Researcher: The target is a CBS domain-containing protein from Nitrospinota. Its site is a largely helical surface, with exposed hydrophobic side chains bordered by charged ones.

Target sequence: MPYIGEVASPAPTLDHQTSSFDATEELILLGQDHAFVKRDDRVIGVACLDNLLEKYKSGDISETSVAEFMEPLIFIKEFECRAKATELMLTNNVEYIAVTNRAGDFVGIASLKQLEKESY

Starting minibinder, our first reference: MTEEEIREKERIIREIFREFREFLNEIGKIKDEEIQLEFINIFLELVQAVREGRKHDPEILGKLKEVITEEIKEAMEEIKEVREIERGQ

Structure prediction before any mutation:
């Protein structure tokens, strides 16, 4: 059964006021491509390393918070099928989707790239 | 990887970001956009190599640090000379 919970992985967290430069460093140090972004103990989005690196590649060296470059928080229950997750991510134009258990707790994150590689 | 190899990789990453942050603090003094973009591209290429787990060459890291440091020093010396001429010394 190809459900999304099987590909979700835990993710680190960053505070929403973390600078884009510090967020980039932290993600590289952790070996992670993404992290949850929190404000007041509440997850509000997903930081994407590729988006942060693209900022610099475009010549933008401005000091901004990670929250300015994060993806909006889109979520799906862990028992939903991977095709539903793919549909939601494409509809919302996000690379990452947050996966929750039945109680609404965050279990992890899944990426569109991974889902497209395994779609058949 | 051993714990020592992991700590060394983390030290290298922190040093790369520390050097680049120091560069960013000074970049506004240079005013040459082509020079700014060249340093940014060198930084991004180094970060990408580390991210992809490619072997890092200790000489490359040392040379990049030296180039960045020397370019900043040369630009600052040129700026100081222009300022002294403008003040009529």
């Amino acid at each position: 059964m190809p459900y999304i919970g099987e590909v979700a992985s835990p993710a680190p967290t960053l505070d929403h006021q973390t600078s884009s430069f510090d967020a980039t460093e932290e993600l590289i140090l952790l070996g992670q491509d993404h992290a949850f972004v929190k404000r007041d103990d509440r997850v509000i989005g997903v930081a994407c390393l590729d988006n942060l690196l693209e900022k610099y590649k475009s010549g933008d060296i401005s000091e901004t918070s990670v929250a300015e470059f994060m993806e909006p928080l889109i979520f799906i229950k862990e028992f939903e099928c991977r095709a539903k997750a793919t549909e939601l991510m494409l509809t919302n134009n996000v690379e990452y989707i947050a996966v929750t258990n039945r109680a609404g707790d965050f279990v992890g994150i899944a990426s569109l790239k991974q889902l497209e590689k395994e779609s058949y | 990887m051993t714990e020592e190899e992991i700590r060394e990789k983390e030290r290298i990453i922190r040093e790369i970001f520390r050097e680049f942050r120091e560069f960013l603090n000074e970049i506004g003094k240079i005013k040459d956009e082509e020079i700014q973009l060249e340093f940014i591209n060198i930084f991004l290429e180094l970060v990408q190599a580390v991210r992809e787990g490619r072997k890092h060459d200790p000489e490359i890291l040392g040379k990049l640090k030296e180039v960045i440091t020397e370019e900043i020093k040369e630009a600052m010396e040129e700026i100081k000379e222009v300022r002294e001429i403008e003040r009529g010394q």

How do they meet?

Modeller: The binder's first helix lies against target Phe21, Ile28 and Leu29, while its second reaches target Tyr56 and Lys57. All structures and outcomes here are predictions, with no experiments behind them.

Researcher: The first round gives the binder glutamate in place of Phe17 and phenylalanine in place of Leu44. What happens?

Modeller: Predicted affinity is much lower. Binder Phe17 normally nestles among target Phe21, Thr24, Glu25 and Ile28, and binder Leu44 meets target Tyr56 and Lys57. The variant has no reliable placement; burying an acid beside Glu25 may contribute.

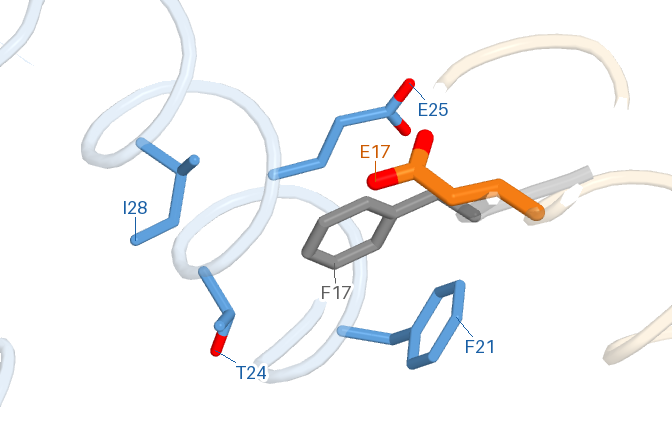
Glutamate (orange) in place of binder Phe17 (gray), overlaid on the reference pose, with target Phe21, Thr24, Glu25 and Ile28 in blue. The close-ups each come from a single predicted structure, whose polar contacts are dashed; a bond that most other predictions lack is treated as absent in the text.

Researcher: And alanine in place of Arg14, with leucine in place of Arg21?

Modeller: The modelled interaction gets far weaker, and its geometry is uncertain. Binder Arg14 rests on target Leu29 in the reference, while Arg21 covers target Phe21 and forms a salt bridge with Asp22, which leucine cannot do.

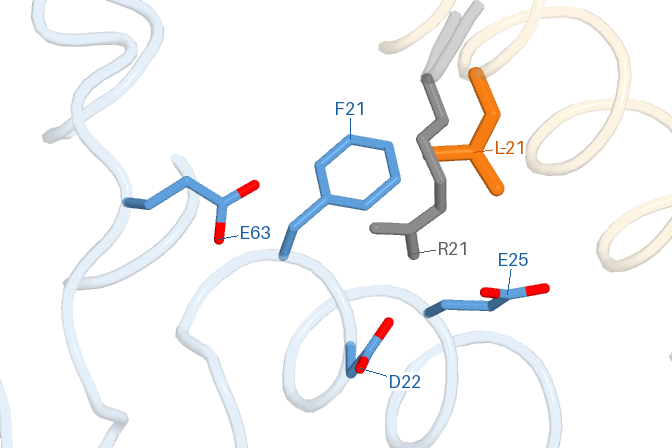
Leucine in place of binder Arg21, on the reference pose near target Phe21 and Asp22.

Researcher: What about tyrosine in place of Arg21 and methionine in place of Phe43?

Modeller: Predicted affinity is far lower, with no dependable pose. Tyrosine might cover target Phe21 but lacks the charge to pair with Asp22. Binder Phe43 only grazes that ring in the reference.

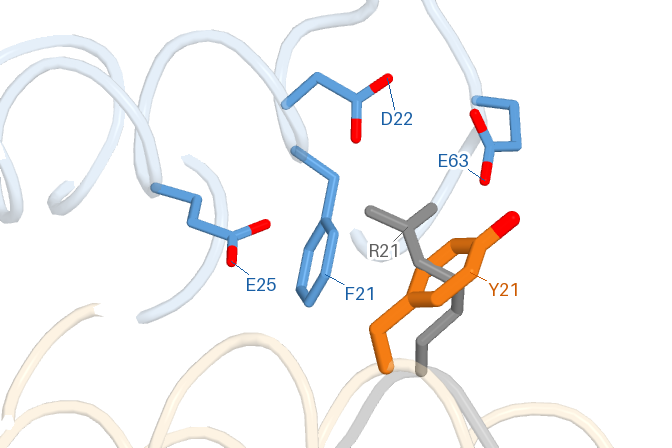
Tyrosine in place of binder Arg21, on the reference pose near target Phe21 and Asp22.

Researcher: Histidine in place of Phe17, with alanine in place of Val50?

Modeller: That gives a much weaker modelled interaction and no clear placement. Binder Val50 has no lasting target contact, so I suspect that polar histidine poorly suits target Phe21 and Ile28.

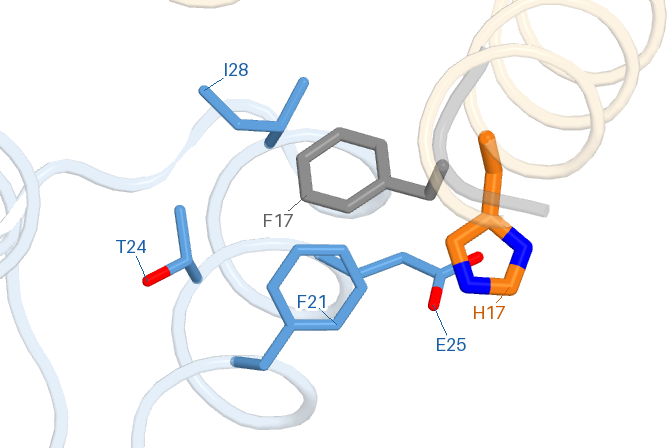
Histidine in place of binder Phe17, on the reference pose near target Phe21 and Ile28.

Researcher: Leucine in place of Ile13, with isoleucine in place of Val82?

Modeller: Predicted affinity is higher, and this becomes the reference. Binder Leu13 keeps the contacts with target Ile28 and Leu29, while binder Glu10 loosens against Leu29. Position 82, in the third helix, makes no steady target contact either way. These contacts don't explain the gain.

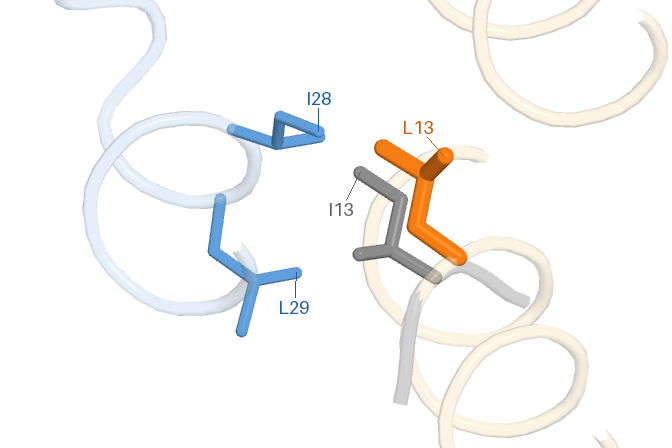
Leucine in place of binder Ile13, beside target Ile28 and Leu29.

Researcher: How about arginine in place of Phe17 and aspartate in place of Asn41?

Modeller: The modelled interaction gets much weaker, leaving no trustworthy pose. Binder Asn41 only brushes target Lys57 beforehand; a charge replacing the ring against target Phe21 and Ile28 seems the likelier problem.

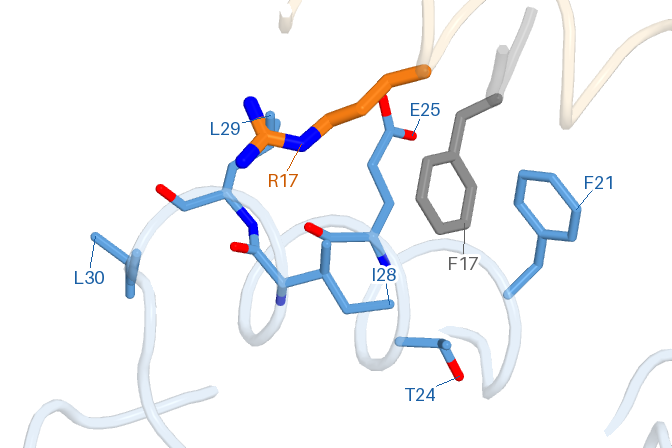
Arginine in place of binder Phe17, on the reference pose near target Phe21, Glu25 and Ile28.

Researcher: Serine in place of both Phe17 and Leu37?

Modeller: Predicted affinity is much lower, and the placement is unresolved. Serine is probably too small and polar to span target Phe21 and Ile28. The original binder Leu37 merely skims target Tyr56 through Gly59.

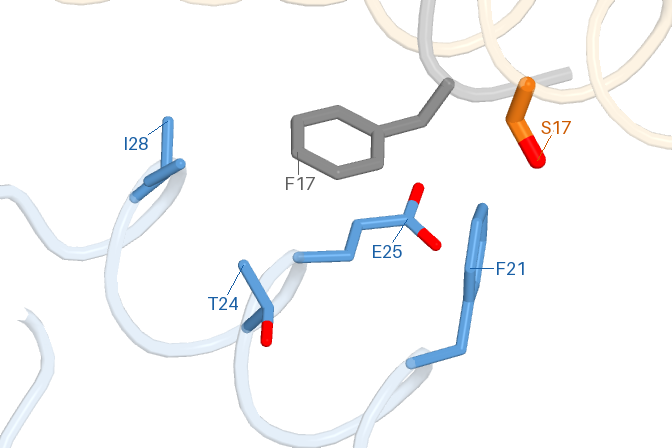
Serine in place of binder Phe17, on the reference pose near target Phe21 and Ile28.

Researcher: This round has phenylalanine in place of Glu10 and arginine in place of Leu37.

Modeller: The modelled interaction becomes far weaker, without a convincing pose. The old contacts are light, binder Glu10 with target Leu29 and binder Leu37 around target Lys57. Arginine might repel that lysine.

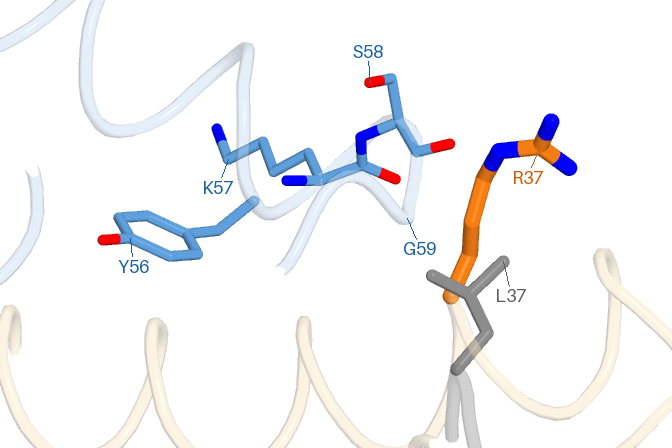
Arginine in place of binder Leu37, with target Tyr56 through Gly59.

Researcher: Aspartate in place of Glu10, with tyrosine in place of Leu37?

Modeller: Predicted affinity is far lower. Binder Asp10 grazes target Leu29 as glutamate does, and binder Tyr37 settles against target Gly59, which leucine only skims. The contacts leave this loss unexplained.

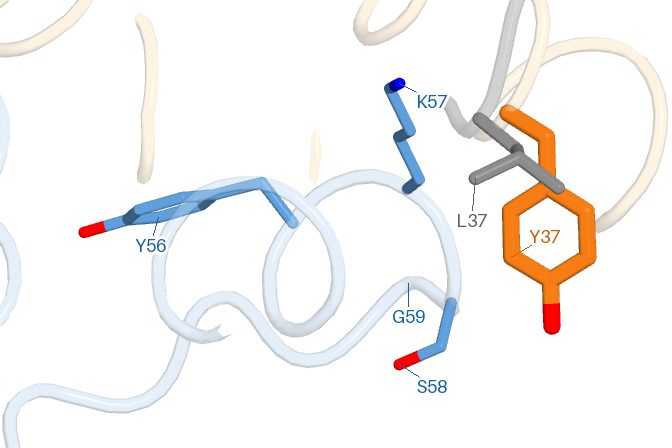
Tyrosine in place of binder Leu37, with target Tyr56 through Gly59.

Researcher: And alanine in place of Leu13, with methionine in place of Arg21?

Modeller: The modelled interaction gets much weaker, with no reliable arrangement. Alanine probably falls short of target Ile28 and Leu29, and neutral methionine cannot keep the salt bridge to target Asp22.

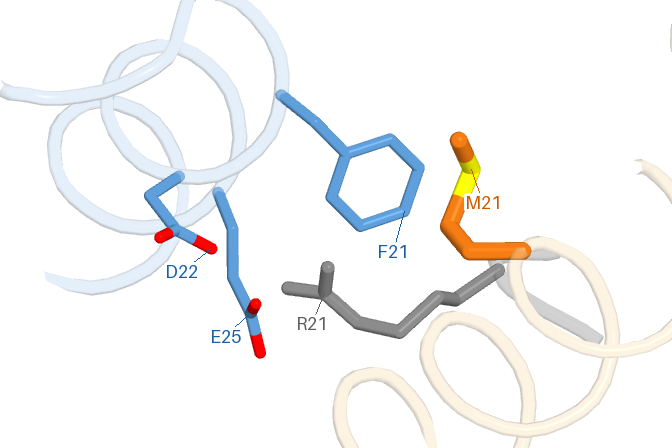
Methionine in place of binder Arg21, on the reference pose near target Phe21 and Asp22.

Researcher: Leucine in place of Arg14, with phenylalanine in place of Leu37?

Modeller: Predicted affinity comes out much lower. Binder position 14 trades target Leu29 for Glu25 and Ile28, while position 37 stays peripheral. Binder Leu13 and Val47 lose their packing against target Ile28, as binder Ile40 does against target Tyr56, suggesting a disturbed fit.

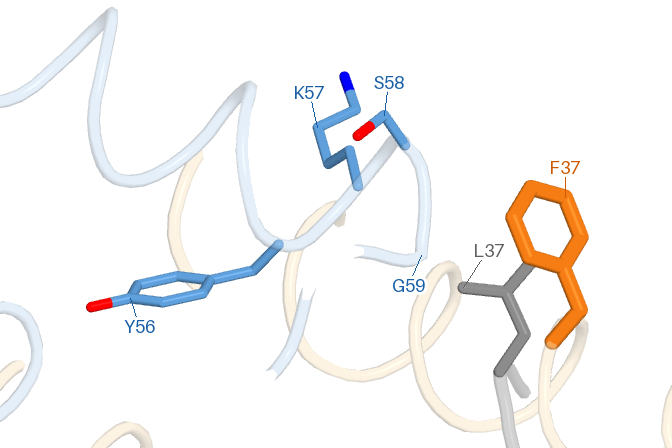
Phenylalanine in place of binder Leu37, with target Tyr56 through Gly59.

Researcher: What of methionine in place of Arg21 and arginine in place of Leu37?

Modeller: The modelled interaction is far weaker, and the binder shifts. Its Met21 meets target Tyr56 instead of Phe21 and Asp22, and its Arg37 finds no steady partner. Binder Phe20 and Leu24 leave target Phe21 for Leu53 and Tyr56 respectively, apparently a poor exchange.

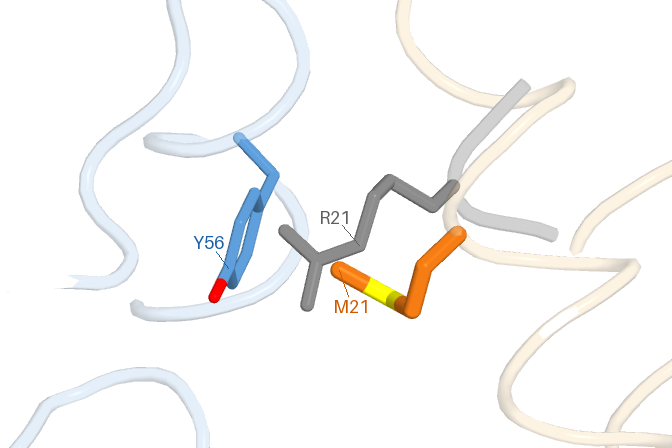
Methionine in place of binder Arg21 near target Tyr56, with the old binder overlaid on the new pose.

Researcher: Glycine in place of Asn41, with aspartate in place of Val47?

Modeller: Predicted affinity is much lower, with no settled pose. Glycine may loosen the second helix near target Lys57, and aspartate brings a charge where valine meets hydrophobic target Ile28.

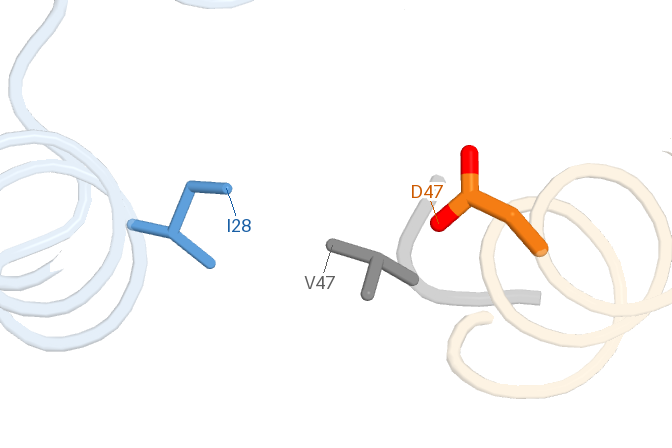
Aspartate in place of binder Val47, on the reference pose near target Ile28.

Researcher: Serine in place of Phe17, with tyrosine in place of Leu44?

Modeller: The modelled interaction gets far weaker, and new contacts can't be assigned. Serine removes the ring beside target Phe21 and Ile28, while tyrosine may crowd leucine's spot against target Tyr56 and Lys57.

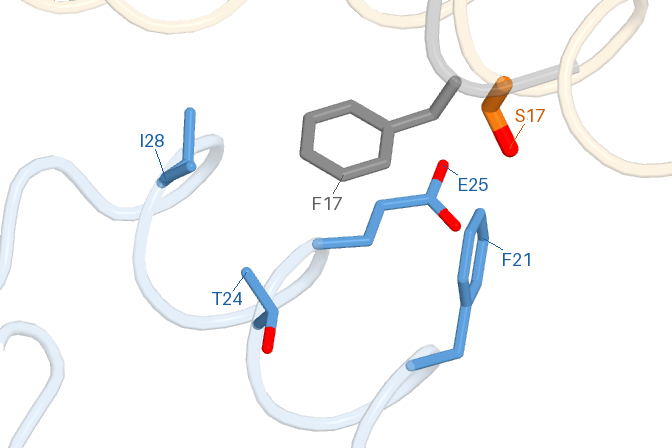
Serine in place of binder Phe17, on the reference pose near target Phe21 and Ile28.

Researcher: Threonine in place of Phe17, with glutamate in place of Val47?

Modeller: Predicted affinity is far lower. Binder Thr17 keeps target Glu25 and Ile28 but loses Phe21 and Thr24, and binder Glu47 only brushes Ile28. The lost hydrophobic cover probably outweighs new contacts at target Tyr56 and Gly59.

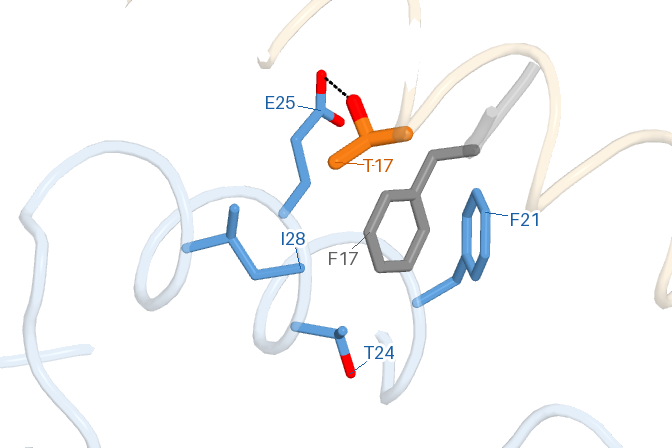
Threonine in place of binder Phe17, with target Phe21, Thr24, Glu25 and Ile28.

Researcher: Phenylalanine in place of both Glu10 and Leu13?

Modeller: The modelled interaction gets stronger, making this the reference. Both rings press on target Leu29, which glutamate only grazes, though position 13 gives up target Ile28. Binder Arg21 adds a salt bridge to target Glu63, and binder Leu24 and Ile40 gain target Tyr56 and Gly59 respectively, while binder Ile27 and Val47 lose packing. Better burial of Leu29 may help, but neither change can be credited alone.

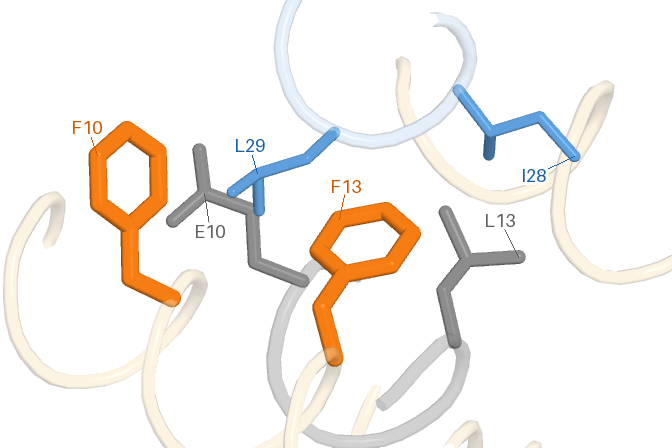
Phenylalanine in place of binder Glu10 and Leu13, beside target Ile28 and Leu29.

Researcher: Asparagine in place of Arg14, with tryptophan in place of Val47?

Modeller: Predicted affinity is much lower, with no credible placement. In the reference, binder Arg14 skims target Glu25 and Leu29, and binder Val47 skims target Ile28 and Leu53. Tryptophan may be too bulky there.

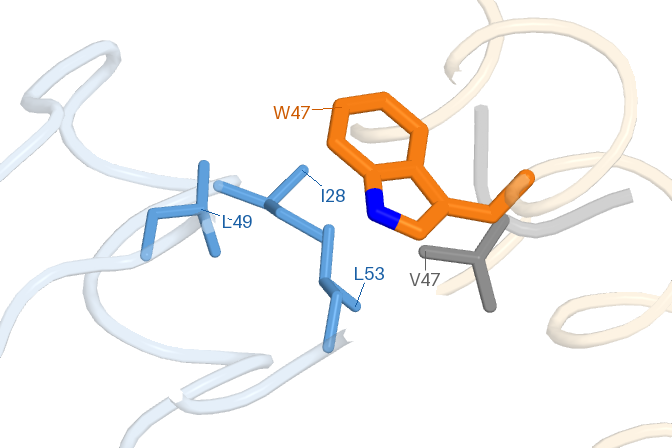
Tryptophan in place of binder Val47, on the reference pose near target Ile28, Leu49 and Leu53.

Researcher: Which design is best overall?

Modeller: The one carrying Phe10, Phe13 and Ile82, whose predicted affinity is far higher than the starting design's.

Its sequence: MTEEEIREKFRIFREIFREFREFLNEIGKIKDEEIQLEFINIFLELVQAVREGRKHDPEILGKLKEVITEEIKEAMEEIKEIREIERGQ

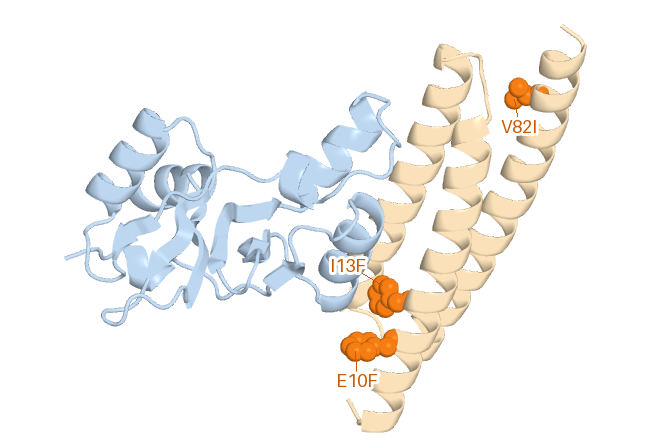
The final complex, with the target pale blue, the binder pale orange and side chains that differ from the start as orange spheres.

Researcher: So what does this target want from a binder?

Modeller: The predictions favor broad hydrophobic cover edged with salt bridges. Aromatic rings at binder positions 10 and 13 cover target Leu29. Binder Phe17, Phe20, Leu24 and Phe43 surround target Phe21, and the binder's aliphatic Ile40 and Leu44 meet target Tyr56. Binder Arg21 pairs with target Asp22 and Glu63, and binder Arg51 with target Asp33 and Asp50.

They disfavor polar or charged residues at binder position 17, neutral ones at 21, aromatics at 44, acids or tryptophan at 47, and the replacements tried for Arg14 and Leu37. Because every round pairs two changes, these preferences for individual positions remain inferences.